# A nanobody against 7,8-dihydroneopterin aldolase

The target is 7,8-dihydroneopterin aldolase: MDTIFIRGYKIDAIIGIYSHEKKNKQPLIFNIEISYDTTQACDSDSIEHTVDYHQICNEIYDYVSQSSFNLIEALANKVAQMILAHTIVKEVVIEILKPNALENADTAGIKIARKQNSRY

The starting nanobody (both chains are numbered sequentially): QVQLVESGGGLVQAGGSLRLSCAASGFTISGQSAWWYRQAPGKEREWVAAIIGAGGFLWYADSVKGRFTISRDNAKNTVYLQMNSLKPEDTAVYYCNVRVTLPGGGREEYWGQGTQVTVSA

Predicted structure:
């Protein structure tokens, strides 16, 4: 089982519980790993058997840019559920970074892993 | 020529139901994201329901969750919005929106002309 990945995908979104966070979008950085069985894609060289990361990124953008979660883990969980709705996907790892969260750190964030048919 | 045509709007008493349809022509909705928006007089257009991508991930605004259901019939190239337990505050023009990822990663966005929904007390 092999992994396609997306690194550094930037989306401005409403996230957090503080009043200024609810009024202003902040930059989020997504690092995403999508695992699936590549056998048919490798054998056929056909887009019908691959994960379309253009489509995935557009779907994530449309969802996240209009969302207003309180907790970053809740956002990450929903994005994972959205990617796993593609039945070819077996496992997803999502890392969301809030680069402006801490003055003396490069970033803070959450990293989650979810498997097909998993609630966690 | 690309076109989205909404239908199924009308006048209904509070507590009633309506089913909106959005028929697509000139492109295929299969695998694409579809959205329902609404706009009440004097208010900004707001989304109420979405079916996202080929995976069909469903997303609802809090104001309609549990009452509205979005669905897609790929064979008929049509998106539906089933609206149950309607309230006067649901009164608005309802718009269908489809977002298409083009080959090469480009994007297109299509809008219908809207259908009026009026809910009387």
């Amino acid at each position: 089982m092999d992994t396609i990945f997306i690194r550094g995908y930037k989306i401005d979104a409403i996230i957090g519980i503080y009043s200024h966070e609810k009024k202003n979008k902040q930059p989020l950085i997504f690092n995403i790993e999508i695992s699936y069985d590549t056998t048919q894609a490798c054998d056929s060289d056909s887009i019908e058997h691959t994960v379309d990361y253009h489509q995935i990124c557009n779907e994530i953008y449309d969802y996240v840019s209009q969302s207003s979660f309180n907790l970053i883990e809740a956002l990450a969980n929903k994005v994972a559920q959205m990617i796993l709705a593609h039945t070819i996907v077996k496992e997803v790892v999502i890392e969301i970074l809030k680069p402006n969260a801490l003055e003396n750190a490069d970033t803070a964030g959450i990293k989650i892993a979810r498997k097909q048919n998993s609630r966690y | 020529q690309v076109q989205l045509v909404e239908s199924g709007g009308g006048l209904v008493q509070a507590g009633g139901s309506l089913r909106l349809s959005c028929a697509a022509s000139g492109f295929t909705i299969s695998g694409q994201s579809a959205w329902w928006y609404r706009q009440a007089p004097g208010k900004e257009r707001e989304w109420v329901a979405a079916i996202i991508g080929a995976g069909g991930f469903l997303w609802y605004a809090d104001s309609v969750k549990g009452r509205f259901t979005i669905s897609r019939d790929n064979a008929k190239n049509t998106v539906y919005l089933q609206m149950n337990s309607l309230k006067p505050e649901d009164t608005a023009v309802y718009y269908c929106n489809v977002r298409v990822t083009l080959p090469g990663g480009g994007r297109e966005e299509y809008w219908g002309q809207g259908t009026q929904v009026t809910v009387s007390a």

All structures and binding effects here are computed, so they are plausible estimates rather than measurements.

## The binding loops and their edges

Binder Glu108, in CDR3, makes no steady contact with the target. Following E108V, how does binding compare with that of the starting sequence?

Prediction: The mutant binds comparably, and the starting design remains the parent sequence. Val108 also has no lasting partner, which probably explains why losing the charge matters little.

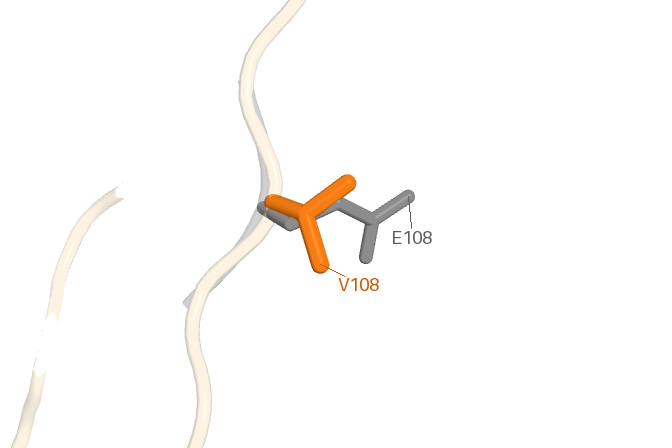
E108V, with the old side chain gray and the new one orange; target residues, blue in close-ups, are too distant to appear. Here and below, any dashes link polar atoms that lie close in one sampled model; the text counts only contacts that most of the models share.

Binder Ala54 grazes target Glu59 and His86, binder Arg99 forms a salt bridge with target Asp62, and binder Leu102 has no steady contact. Do A54P, R99K and L102V together strengthen or weaken binding?

Prediction: They strengthen it, and this mutant becomes the parent sequence. Pro54 rests against target His86, Lys99 meets target Asp62 without the salt bridge, and Val102 stays unengaged. Binder Tyr37 gains a hydrogen bond to target Gln66. Proline's rigid ring may steady CDR2, but no substitution can be credited alone.

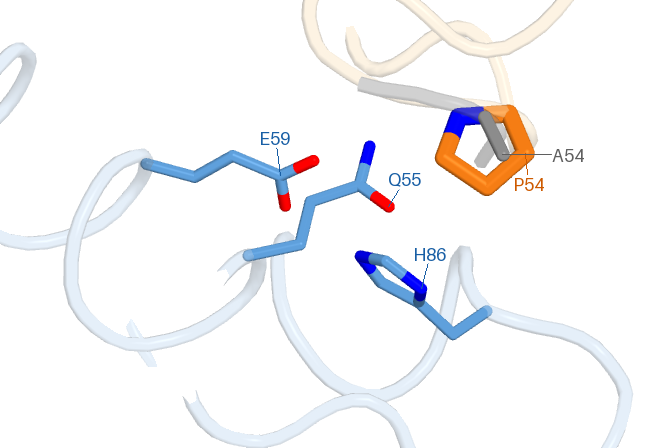
A54P with target Gln55, Glu59 and His86.

Binder Trp35, in CDR1, lies against target Asp62 and Gln66. Is the W35F mutant worse at binding than the parent sequence?

Prediction: Yes, far worse, so Trp35 stays. Phe35 still reaches target Asp62 but loses Gln66, while binder Pro54 gains contact with target Gln55. The smaller ring apparently cannot cover the surface that tryptophan spans.

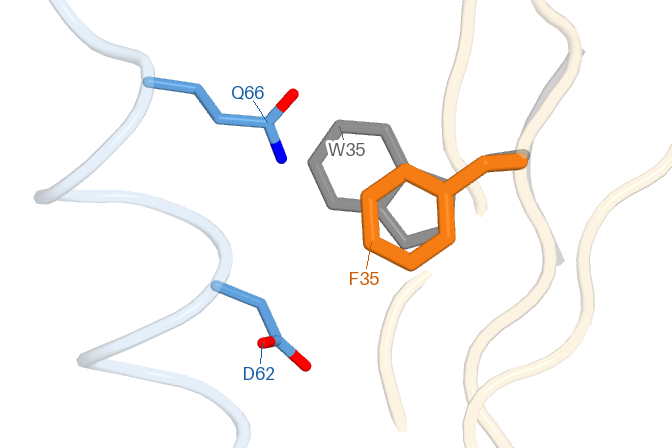
W35F with target Asp62 and Gln66.

Binder Val100, in CDR3, has no consistent target partner. After V100F, how does binding compare with that of the parent sequence?

Prediction: It is about the same, and Val100 is retained. Phe100 finds no partner either, so its extra hydrophobic surface seems to go unused.

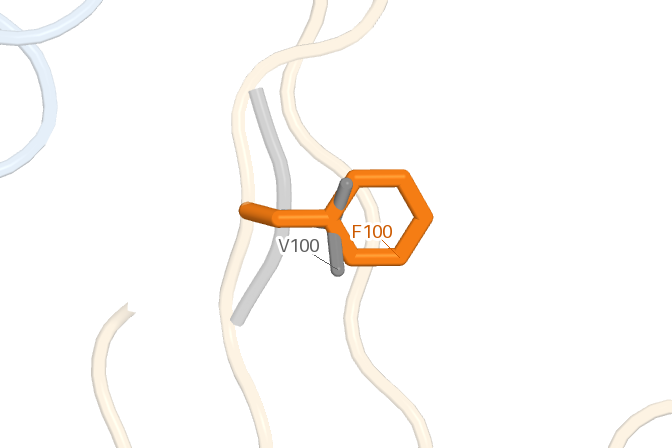
V100F, with no target residue near enough to draw.

Binder Gly31 makes a backbone hydrogen bond to target Gln55, and binder Pro54 leans on target His86. Does combining G31H and P54S strengthen or weaken binding?

Prediction: It weakens binding, and the pair is dropped. His31 preserves the backbone bond, but Ser54 only brushes target Gln55, Glu59 and His86. Lost proline packing is a plausible cause, although the histidine could contribute.

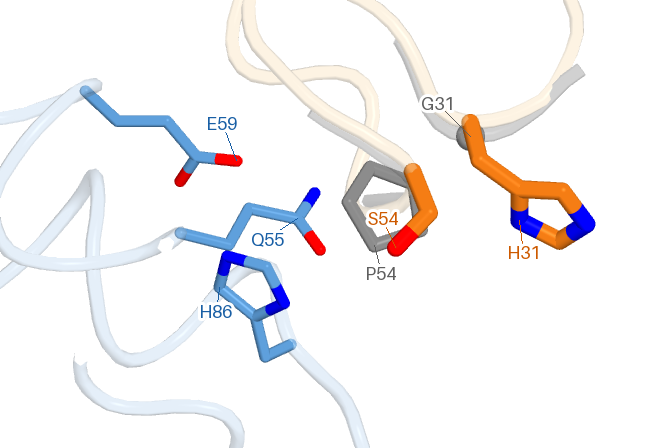
P54S and G31H with target Gln55, Glu59 and His86.

In CDR3, Lys99 contacts target Asp62, while Thr101 fits against target His54 and Gln55 and hydrogen-bonds to Asn58. Is the mutant with K99L and T101K a poorer binder than the parent sequence?

Prediction: Yes, much poorer, and neither substitution is kept. No reliable binding arrangement emerges, so the new contacts are unknown. Leucine removes a positive charge beside an aspartate, and lysine replaces a compact hydrogen-bonding residue with a long one; either could spoil the fit.

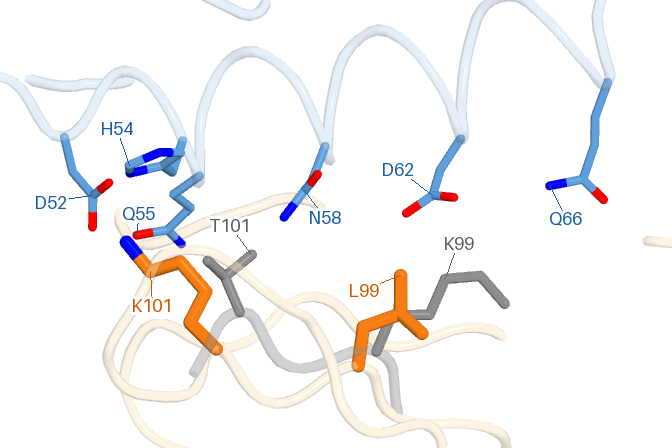
T101K and K99L laid onto the parent's pose, with target Asp52, His54, Gln55, Asn58, Asp62 and Gln66.

## CDR2, its neighbors and the target helices

Binder Gly53 lightly touches target Gln55 and Glu59. With G53Y, how does the binder compare with the parent sequence?

Prediction: It binds far worse, so Gly53 stays. The mutant cannot be placed on the target with confidence. Glycine probably lets CDR2 approach this helix more closely than an aromatic ring allows, or permits a backbone shape that other residues resist.

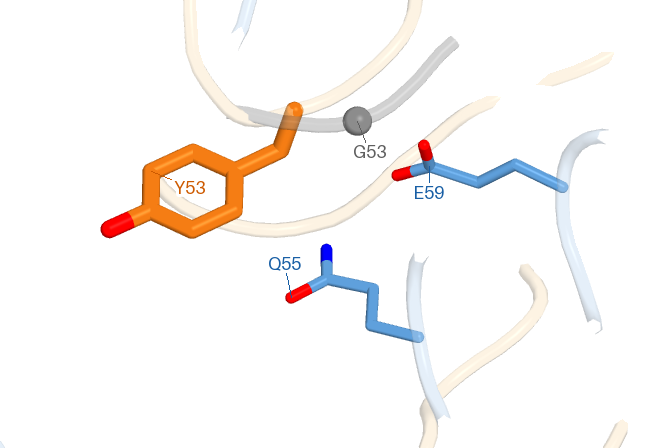
G53Y with target Gln55 and Glu59.

Binder Gly53 skims target Gln55 and Glu59; in CDR3, Gly105 grazes target His54 and Asn58, and Gly106 grazes that same asparagine. Do G53L, G105Q and G106N strengthen or weaken binding?

Prediction: They weaken it greatly and are discarded. The model gives no dependable complex. Replacing these glycines adds bulk and restricts the backbone in two loops, and either loop could be responsible.

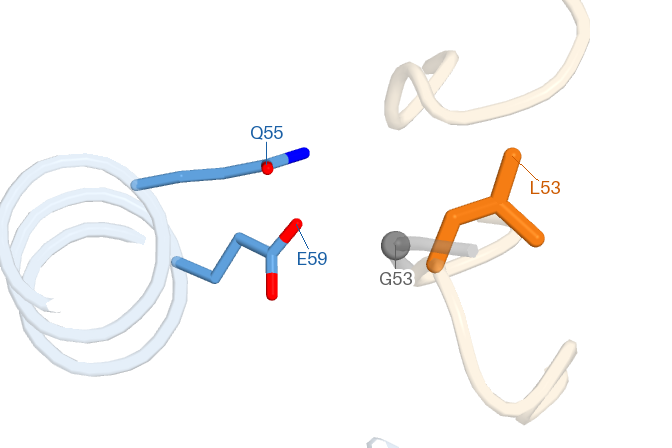
G53L with target Gln55 and Glu59.

Pairing G53L with G105I again alters the glycines near target Gln55 and Glu59 and near target His54 and Asn58, but leaves binder Gly106 intact. Does this mutant bind worse than the parent sequence?

Prediction: Yes, far worse, and it is set aside. Its placement is again uncertain, so keeping Gly106 is not enough. Loss of Gly53 is the common suspect, though Ile105 is not tested separately.

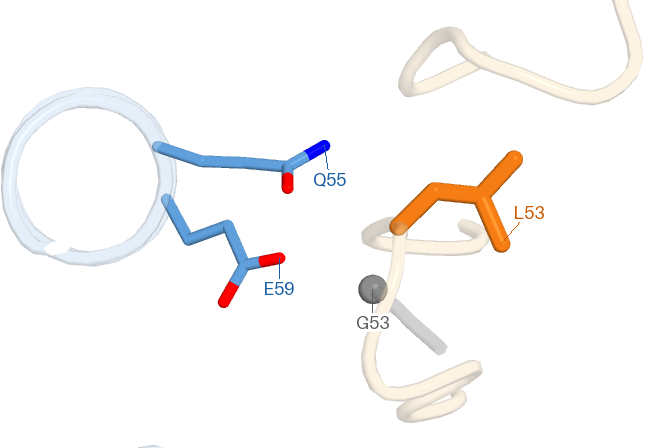
G53L beside target Gln55 and Glu59.

Binder Trp35 covers target Asp62 and Gln66, binder Ile52 sits against target Glu59 and Met82, and binder Gly53 skims target Gln55 and Glu59. Following W35L, I52N and G53H, how does binding compare?

Prediction: It is far weaker than for the parent sequence, which is retained. No trustworthy contacts can be assigned. Shrinking the tryptophan, making position 52 polar beside a methionine and crowding position 53 could each do harm.

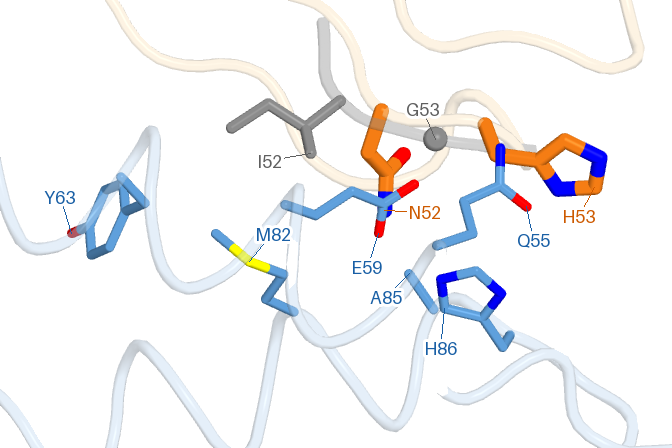
I52N and G53H with target Gln55, Glu59, Tyr63, Met82, Ala85 and His86.

Binder Phe57 nestles against target Tyr63, Gln81 and Met82, spanning two helices. Is F57D expected to strengthen or weaken binding?

Prediction: It weakens binding sharply, so Phe57 stays. The mutant has no convincing docked position. Aspartate probably fails both by removing the ring's broad packing surface and by bringing a charge to a largely nonpolar patch.

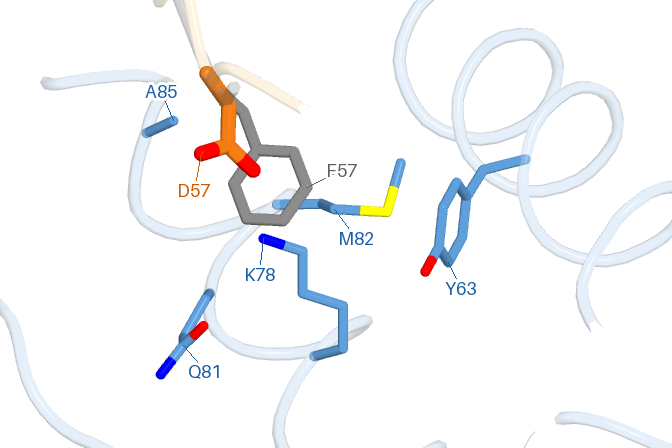
F57D with target Tyr63, Lys78, Gln81, Met82 and Ala85.

Binder Pro54 rests on target His86, whereas binder Val102 and Pro103 have no steady contacts. Is the mutant carrying P54A, V102I and P103G worse at binding than the parent sequence?

Prediction: Yes, it is worse, and it is not kept. Ala54 only grazes target Gln55, Glu59 and His86, and binder Ile102 and Gly103 remain unengaged. The resemblance to the Ser54 mutant supports a role for proline, although a looser CDR3 might also matter.

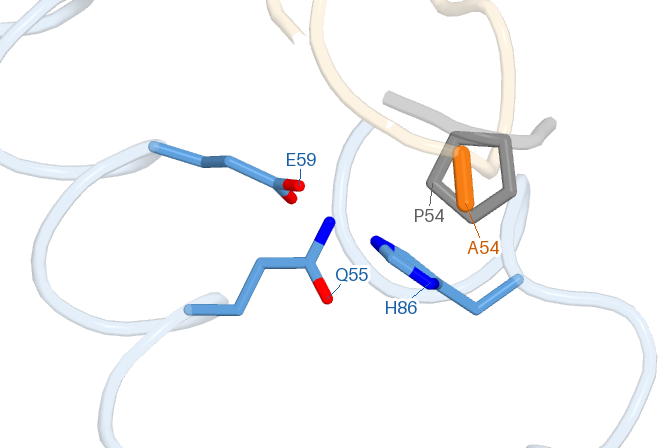
P54A with target Gln55, Glu59 and His86.

In CDR1, the Gly31 backbone bonds to target Gln55, Ser33 brushes target Glu59, and Trp35 lies on target Asp62 and Gln66. After G31L, S33Y and W35R, how does the binder compare with the parent sequence?

Prediction: It binds much worse, and all three substitutions are dropped. Its position on the target is unresolved. Given the W35F result, losing tryptophan is a likely contributor, and Tyr33 may add crowding.

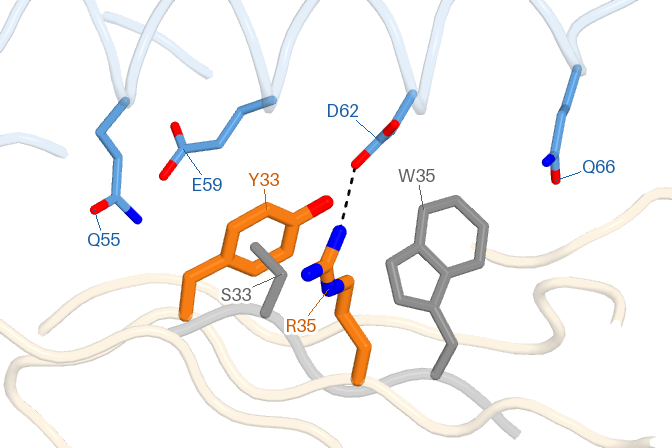
W35R and S33Y with target Gln55, Glu59, Asp62 and Gln66.

Binder Gly55, in CDR2, just reaches target Ala85. Does G55Y strengthen or weaken binding?

Prediction: It weakens binding greatly, so Gly55 stays. Tyr55 does settle against target Ala85 and His86. However, binder Pro54 loses its packing with target His86, binder Thr101 loses target His54, and binder Tyr37 no longer bonds to target Gln66. The ring seems to win local contact by shifting the rest of the interface.

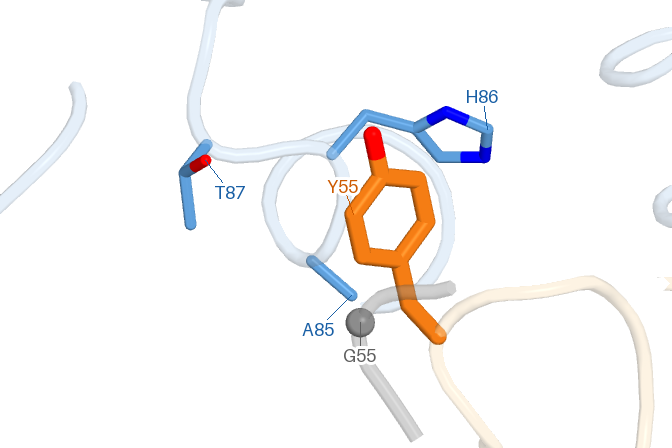
G55Y with target Ala85, His86 and Thr87.

Binder Ala34 has no steady target contact, while binder Trp59 lies across target Tyr63, Gln66 and Ser67. Is the mutant with A34G and W59L worse at binding than the parent sequence?

Prediction: No, it is better, and it becomes the parent sequence. Gly34 remains unengaged, and Leu59 contacts target Tyr63 and Gln66. Binder Pro54 gains target Ala85, and binder Phe57 gains target Lys78. Meanwhile, target Gln66 loses its packing with binder Trp35 and its bond to Tyr37, and binder Ile52 loses target Met82. The smaller leucine may let CDR2 settle differently, but these mixed changes do not clearly explain the gain, and Gly34 may share in it.

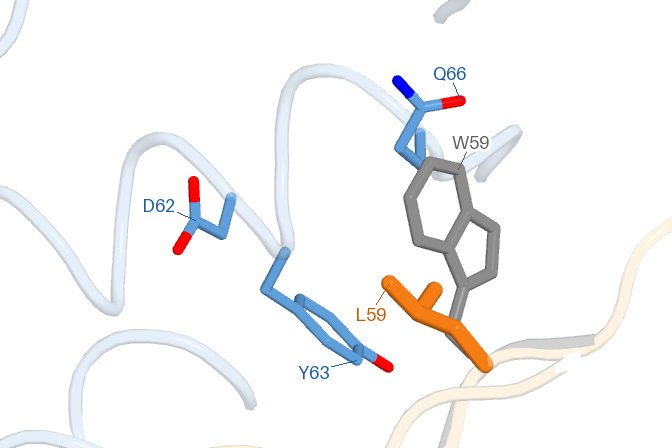
W59L, with the old binder laid onto the new pose, beside target Asp62, Tyr63 and Gln66.

## The CDR3 and CDR1 margins

Binder Glu108 still has no stable target partner. Following E108G, how does binding compare with that of the parent sequence?

Prediction: The mutant binds better and becomes the parent sequence. Gly108 makes no steady contact itself. Binder Trp35 gains target Tyr63, and binder Tyr37 both packs against and hydrogen-bonds to target Gln66. Binder Pro54, Phe57 and Leu59 lose contact with target Ala85, Tyr63 and Gln66, respectively. Since valine removes the same charge without benefit, albeit in an earlier parent, glycine's backbone freedom is the likelier explanation.

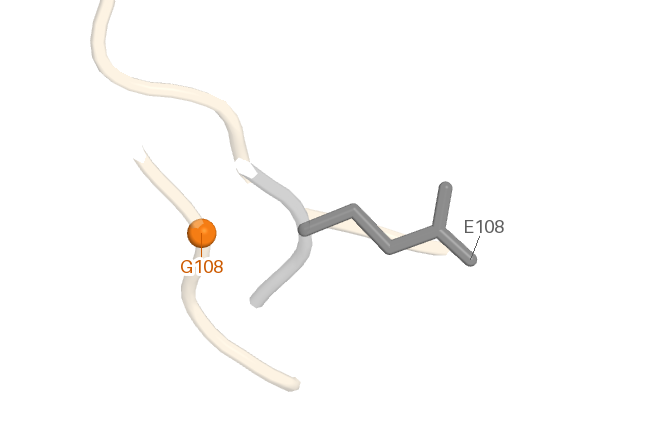
E108G, with no target residue close enough to show.

Binder Ser30, in CDR1, makes no lasting target contact. Does S30E strengthen or weaken binding?

Prediction: Neither; binding stays about the same, and Ser30 is retained. Glu30 also lacks a partner and probably faces solvent. The salt bridge from binder Arg107 to target Asp62 disappears without evident cost.

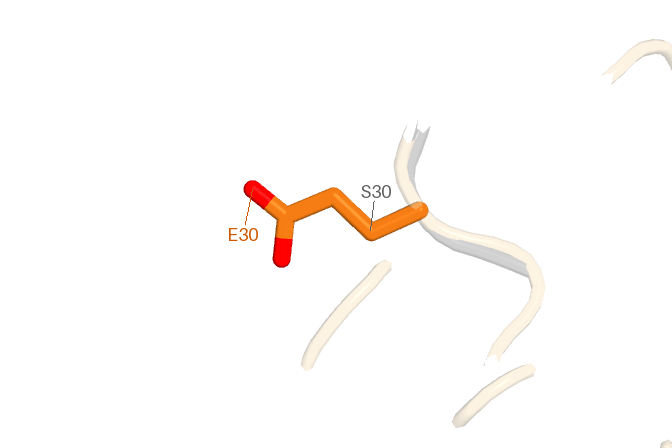
S30E, with no target residue within drawing range.

Binder Gly31 hydrogen-bonds to target Gln55 through its backbone. Is the G31Q mutant worse at binding than the parent sequence?

Prediction: No, it is roughly equivalent, and Gly31 stays. Gln31 keeps the bond, presumably because it requires no particular side chain. Binder Gly106 gains a backbone hydrogen bond to target Asn58, while binder Arg107 loses its salt bridge to target Asp62.

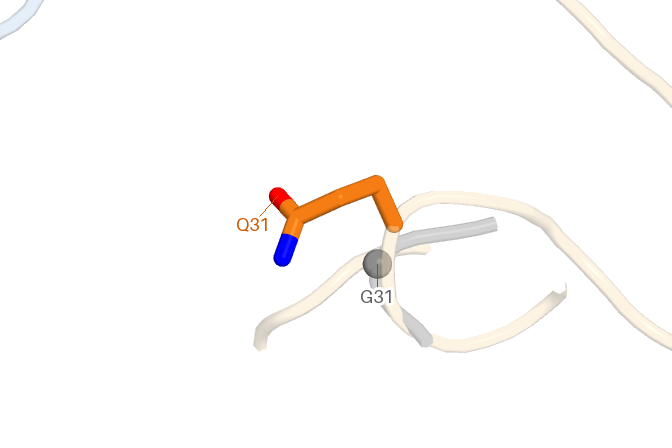
G31Q, with no target residue near enough to draw.

## The whole interface

The best design carries A34G, A54P, W59L, R99K, L102V and E108G, and is predicted to bind far better than the start, with a confidently modelled interface: QVQLVESGGGLVQAGGSLRLSCAASGFTISGQSGWWYRQAPGKEREWVAAIIGPGGFLLYADSVKGRFTISRDNAKNTVYLQMNSLKPEDTAVYYCNVKVTVPGGGRGEYWGQGTQVTVSA

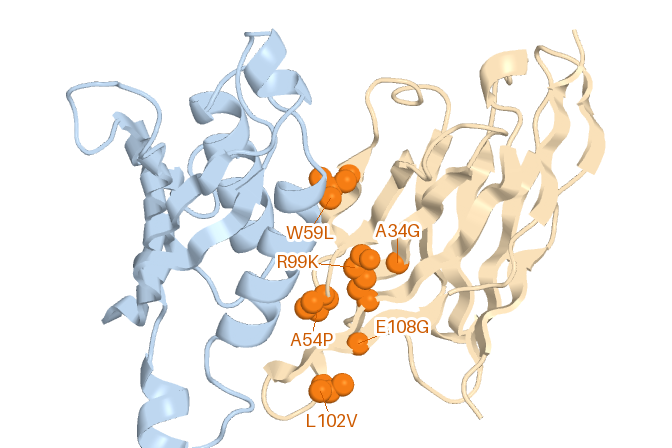
The final complex, with the target pale blue, the binder pale orange and side chains that differ from the start as orange spheres.

The predictions favor aromatic and aliphatic side chains laid across the target's helices. The clearest needs are tryptophan at binder position 35, against target Asp62 and Tyr63, and a nonpolar ring such as Phe57, against target Lys78, Gln81, Met82 and Ala85. Around them, binder Ile52 meets target Glu59, binder Pro54 meets target His86, and binder Leu59 meets target Tyr63 and Lys78, though the evidence for these three comes only from combined substitutions. The binder's framework also participates: Tyr37 hydrogen-bonds to target Gln66, and Trp47 bonds to that residue's backbone while lying against target Tyr63 and Gln66.

CDR3 supplies polar and positive side chains. Binder Thr101 hydrogen-bonds to target Asn58, while binder Lys99 and Arg107 face target Asp62, although the arginine's salt bridge appears dispensable. The predictions also favor glycine at binder positions 53 and 55, where space seems tight, and at 108, where flexibility may help indirectly.

They disfavor bulk at those CDR2 glycines, a smaller ring at 35, an acidic residue at 57, and the pairing of K99L with T101K. The single substitutions that enlarge binder positions 30, 31 and 100 bring no predicted gain.